# Tuning a minibinder against a Runella protein

The starting design is a 67-residue minibinder that rests two helices against a putative restriction endonuclease domain-containing protein from Runella.

Target sequence: MVPAISSSFTSEEYLAFERASQQRHEFIYNTLIEMAGATLEHNRIVKNLFLLVGNYLRSSKSEVLGSDMRVFNPQNGSYFYPDIVISDGEAQTIENDNLTNPILVIEVASPSTAVFDKTDKFIAYRSIETLKEYVLVSTELPQMEVFRKNDKGDWSVETVHGLDKMALFQSVGVSVLLKDVFEKVF

Starting design: NLERYTFVDGIVVDVPEAATPEALLRAMIQVLEELRRAGASPAALEQVRRIFIRRFARLAGDDSYDQ

The predicted pose of the binder on its target:
Amino acid sequence: MVPAISSSFTSEEYLAFERASQQRHEFIYNTLIEMAGATLEHNRIVKNLFLLVGNYLRSSKSEVLGSDMRVFNPQNGSYFYPDIVISDGEAQTIENDNLTNPILVIEVASPSTAVFDKTDKFIAYRSIETLKEYVLVSTELPQMEVFRKNDKGDWSVETVHGLDKMALFQSVGVSVLLKDVFEKVF
Amino acid sequence: NLERYTFVDGIVVDVPEAATPEALLRAMIQVLEELRRAGASPAALEQVRRIFIRRFARLAGDDSYDQ
Repeated sequence: MVPAISSSFTSEEYLAFERASQQRHEFIYNTLIEMAGATLEHNRIVKNLFLLVGNYLRSSKSEVLGSDMRVFNPQNGSYFYPDIVISDGEAQTIENDNLTNPILVIEVASPSTAVFDKTDKFIAYRSIETLKEYVLVSTELPQMEVFRKNDKGDWSVETVHGLDKMALFQSVGVSVLLKDVFEKVF
Repeated sequence: NLERYTFVDGIVVDVPEAATPEALLRAMIQVLEELRRAGASPAALEQVRRIFIRRFARLAGDDSYDQ
């Protein structure tokens, strides 16, 4: 387990360190968090979602990007590497390596990360102006939690549970069957 | 090993040679914290930050900050 480091780094200092590092680190509310490797089940879920969402959005200007795409929140100075991120139309970046216009973020949570992904990380994401949905996908049961921002800026959650259920990502008009998301997992 | 830097306001900073970004990060945290405690000016702190940013860029193979 890699310890978190809390410090008053500037964005320029974080990026200079991060671009030199062979390990990836998220920087969330001035806390540097080294990312751990993913399990086989995590990889299967991410791959299934890439295929499902990517096929729906093949002709869209919105881009479906993986965990190597760093996401930047200018409101609080946080940097993230979500498992999947969809841009709001064509991807807008700073220096080609910091996405600034996510509309939908999908995180595949393990038991060790689930509480943080649902609490502190979600809070750090939700001030990104373009972000409309934040999706947590469980690795322990066939379940998704879809957090959705309304026109007033308020966030609510829809829990989708069961392999026979459909999840709707309203921000991008994509529906996925949980059986397909969890193929070879459950 | 150390590299010594002397700044316009007379502050002397010893920056260890660091082979890894993690070691350089720890050095930066320590040096900046010591300078803040010593009452270093914002200008001196910025000069020190520039040194560390150039060192990180060099470790990454990016020499754009040397210019």

The binder's first helix places P21, E22, L25, M28 and I29 along target F9, E13, F17, A20 and S21. Its second helix lays I53, F56 and A60 along the target helix, while R49 and R50 form salt bridges with target E13 and E12, respectively.

All structures and binding effects here are computed, and only experiments could confirm them. Each design is compared with the parent, the best design so far. Residues belong to the binder unless labelled as the target's.

## Design 1

I to R at position 53 is expected to hurt. The parent's I53 sits against target E12, E13 and A16, whereas the mutant has no reliable modelled placement. Despite the nearby acids, this site probably prefers a compact hydrophobic side chain to a long, charged one.

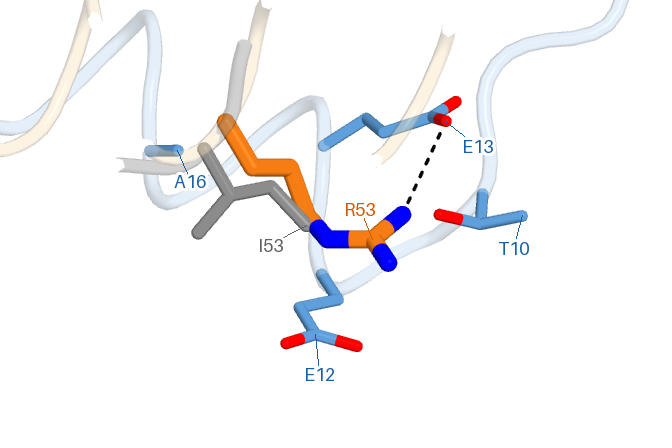
I to R at position 53, with the old side chain gray, the new one orange, and target T10, E12, E13 and A16 blue. The close-ups each come from a single predicted structure, whose polar contacts are dashed; some don't hold up in repeat predictions, and the text doesn't count them.

## Design 2

With F to Y at position 56 and A to I at position 60, predicted affinity is lower. F56 normally covers target A16 and F17, and A60 meets target A20. Burying a hydroxyl or crowding the alanine pair could be costly, but the new contacts are uncertain.

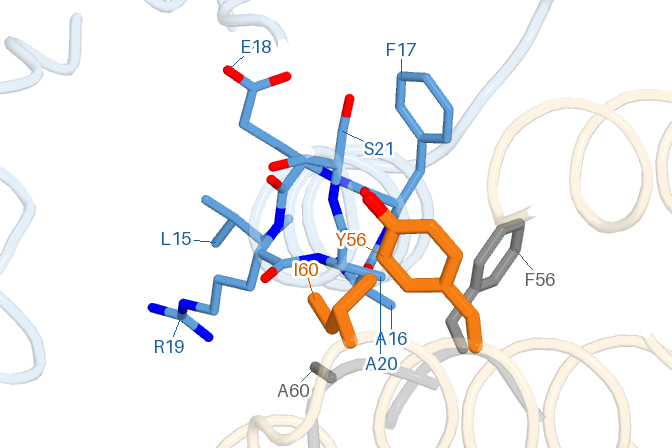
F to Y at position 56 and A to I at position 60, overlaid on the parent's pose near target A16, F17 and A20.

## Design 3

Combining L to Q at position 25, I to V at position 53 and F to I at position 56 underperforms in silico. L25 lies against target F9 and F17 in the parent. No dependable pose emerges, plausibly because one hydrophobic contact turns polar while two others shrink.

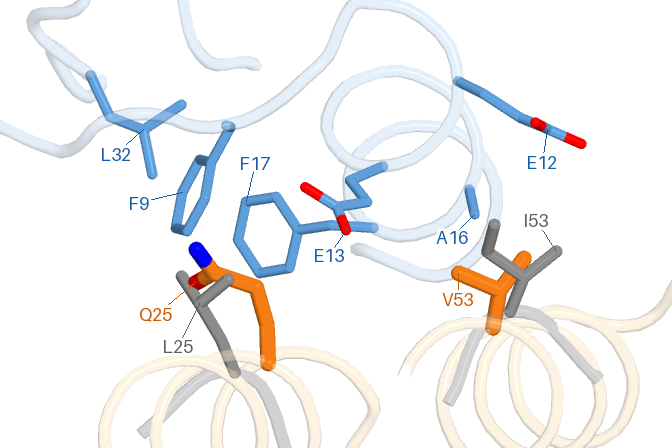
L to Q at position 25 and I to V at position 53, overlaid on the parent's pose near target F9, E13, A16 and F17.

## Design 4

P to F at position 21 is predicted to be harmful. Proline nestles against target F17, A20 and S21. A phenyl ring may be too large for that space, although the model cannot place this mutant with confidence.

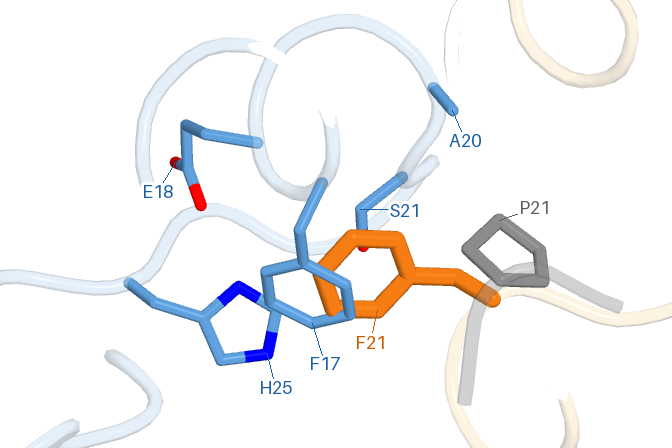
P to F at position 21, overlaid on the parent's pose near target F17, A20 and S21.

## Design 5

I to A at position 29 is predicted to be harmless, ranking about level with the parent. Both side chains touch target F9, suggesting that isoleucine's extra carbons add little. The parent is retained.

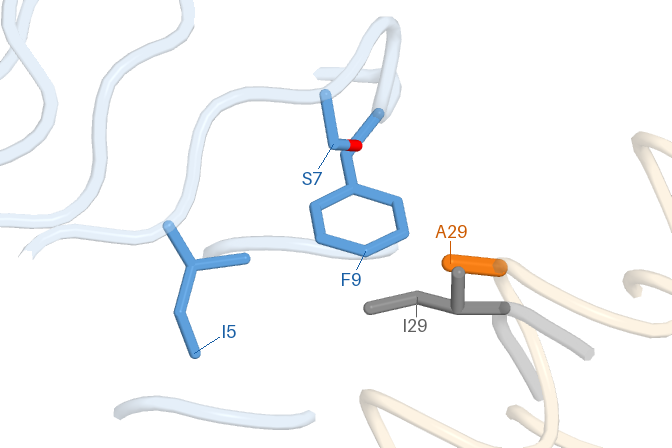
I to A at position 29, beside target I5, S7 and F9.

## Design 6

L to I at position 25 with M to N at position 28 lowers predicted affinity. Both original residues contact target F9, with L25 also reaching target F17 and M28 target E13. The mutant's arrangement is unresolved, but altered branching and a short polar amide may cover those rings less well.

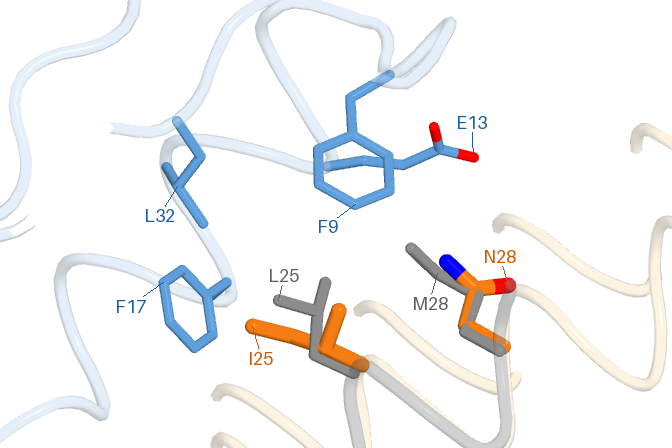
L to I at position 25 and M to N at position 28, overlaid on the parent's pose near target F9, E13 and F17.

## Design 7

Pairing R to K at position 50 with F to V at position 56 is expected to hurt. Lysine could in principle preserve the salt bridge to target E12, while valine offers target A16 and F17 much less surface. Without a trustworthy pose or separate tests, neither mutation can be singled out.

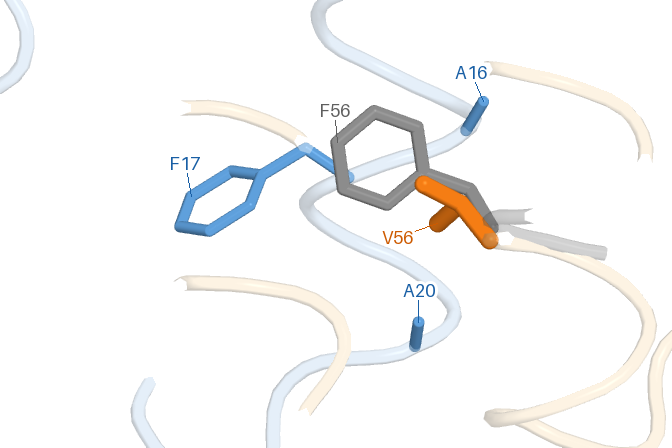
F to V at position 56, overlaid on the parent's pose near target A16, F17 and A20.

## Design 8

E to N at position 22, I to L at position 29 and A to Q at position 60 together underperform in silico. In the parent, E22 hydrogen-bonds to target S21, I29 touches target F9, and A60 touches target A20. Glutamine may fit poorly where alanine sat, but no clear structure is available to explain the loss.

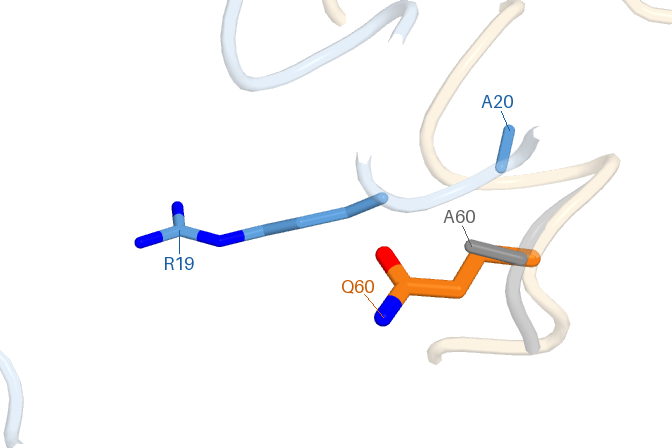
A to Q at position 60, beside target R19 and A20.

## Design 9

Predicted affinity is lower for F to N at position 56. The mutant settles into no convincing pose, and a small amide probably cannot replace the ring's hydrophobic contact with target A16 and F17. This single mutation shows that position 56 matters to the prediction on its own.

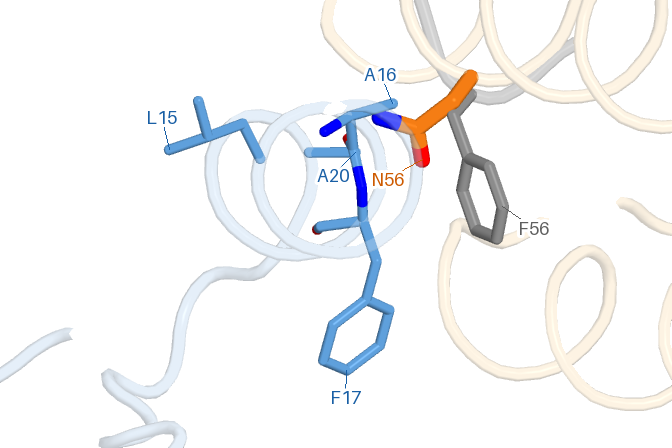
F to N at position 56, overlaid on the parent's pose near target A16, F17 and A20.

## Design 10

M to F at position 28 with I to N at position 29 outperforms the parent in silico. F28 keeps methionine's contacts with target F9 and E13. N29 leaves target F9 to rest against target S7, hydrogen-bonding to it and to the backbone of target S6. Elsewhere, L25 gains contact with target I5 and L32, and R49 hydrogen-bonds to the backbone of target S8.

The wider footprint may explain the gain, though the mutations' contributions cannot be separated. Both are carried forward.

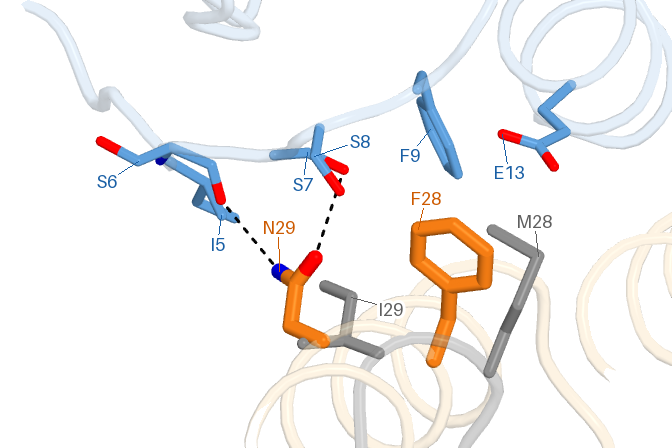
M to F at position 28 and I to N at position 29, beside target S6, S7, F9 and E13.

## Design 11

F to R at position 28, E to A at position 33 and I to R at position 53 are together predicted to be very harmful. The parent's F28 contacts target F9 and E13, I53 contacts target E12 and E13, and E33 has no lasting partner. The mutant cannot be placed reliably. R53 is a reasonable suspect, given design 1, but its share is unknown. The parent stays.

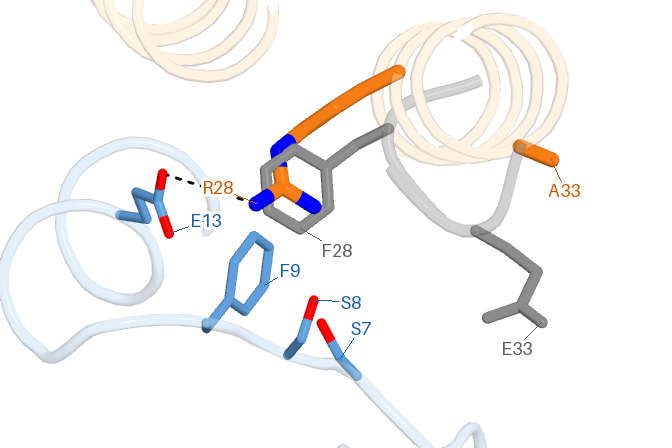
F to R at position 28 and E to A at position 33, with target S7, S8, F9 and E13.

## Design 12

F to L at position 7 is expected to help. Neither side chain at this strand position keeps contact with the target, so the interface does not explain the result. An effect on the binder's own fold is possible. This design becomes the parent.

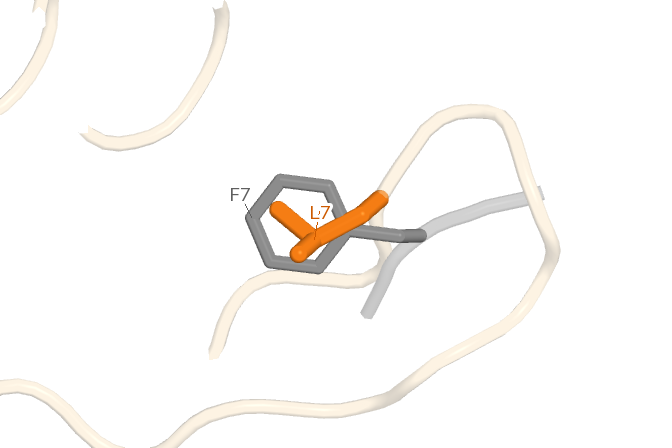
F to L at position 7, with no target residue close enough to draw.

## Design 13

With R to G at position 49 and F to Q at position 56, predicted affinity is far lower. Glycine removes the side chain that forms a salt bridge with target E13 and a hydrogen bond with target S8. Glutamine replaces a ring that now touches target F9, A16 and F17. Losing two anchors at once may be why no firm pose appears, and neither mutation is kept.

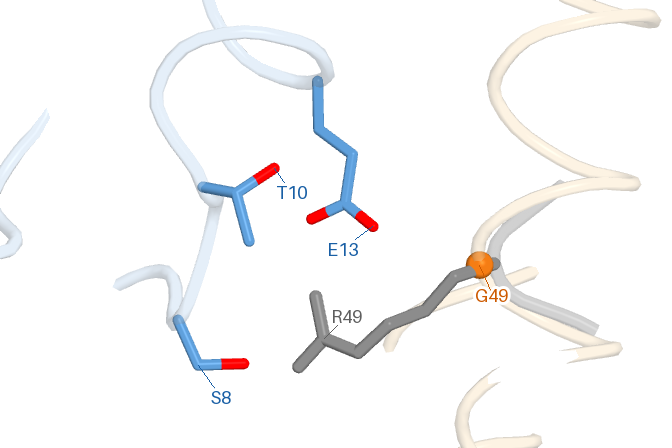
R to G at position 49, overlaid on the parent's pose near target S8, T10 and E13.

## Design 14

V to A at position 48 is predicted to be helpful and is carried forward. Neither residue engages the target consistently, so contacts offer no explanation. Alanine generally suits helices better than valine and might steady the binder's second helix.

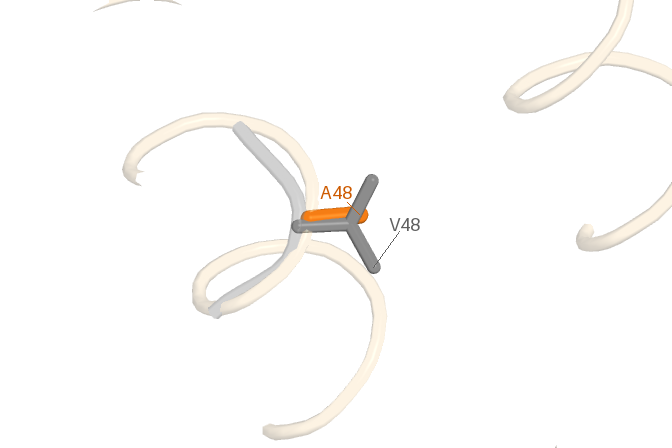
V to A at position 48, with no target residue close enough to draw.

## Design 15

P to A at position 21, F to R at position 28 and I to L at position 53 together give higher predicted affinity. A21 retains contact with target F17, A20 and S21, as L53 does with target E12 and E13. R28 still lies against target F9, but adds a salt bridge to target E13 and a hydrogen bond to the backbone of target S8. L59 gains contact with target A20, while N29 loses its contacts with target S6 and S7.

Arginine plausibly suits position 28 because it can lie along a ring while its tip reaches an acid. The same mutation appears in design 11, so its companions probably matter, and it cannot take sole credit. All three mutations are kept.

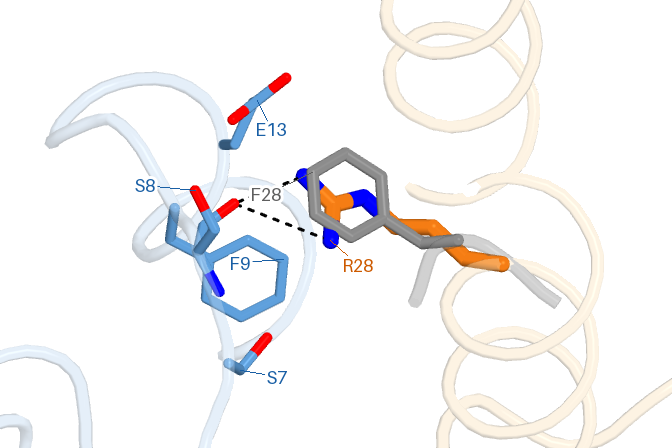
F to R at position 28, beside target S7, S8, F9 and E13.

## What the target wants

Design 15 is the best overall, ranking far above the start in silico.

Final sequence: NLERYTLVDGIVVDVPEAATAEALLRARNQVLEELRRAGASPAALEQARRIFLRRFARLAGDDSYDQ

It differs from the start at L7, A21, R28, N29, A48 and L53. Its confidently modelled interface also includes Y65, which touches and hydrogen-bonds to target E12.

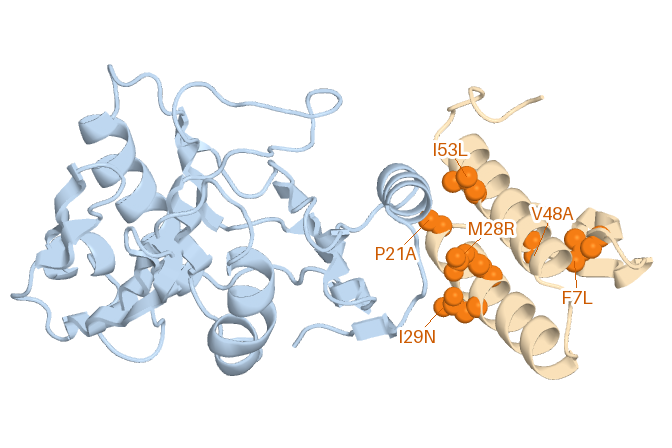
The final complex, with the target pale blue, the binder pale orange, and side chains that differ from the start as orange spheres.

The predictions favor a hydrophobic center, with L25 on target F9 and F17, F56 on target A16 and F17, and leucine or isoleucine at position 53. Around it, they favor arginines at positions 28 and 49 for target E13, and at position 50 for target E12. Small residues appear to suit positions 21 and 60 near target A20. Position 29 is more permissive, and L7 and A48 are preferred away from the interface.

They disfavor arginine at position 53, phenylalanine at position 21 and replacement of F56, although only asparagine is tested alone there. Changes to L25, R49, R50 and A60 also call for caution, on evidence that comes solely from combined mutations.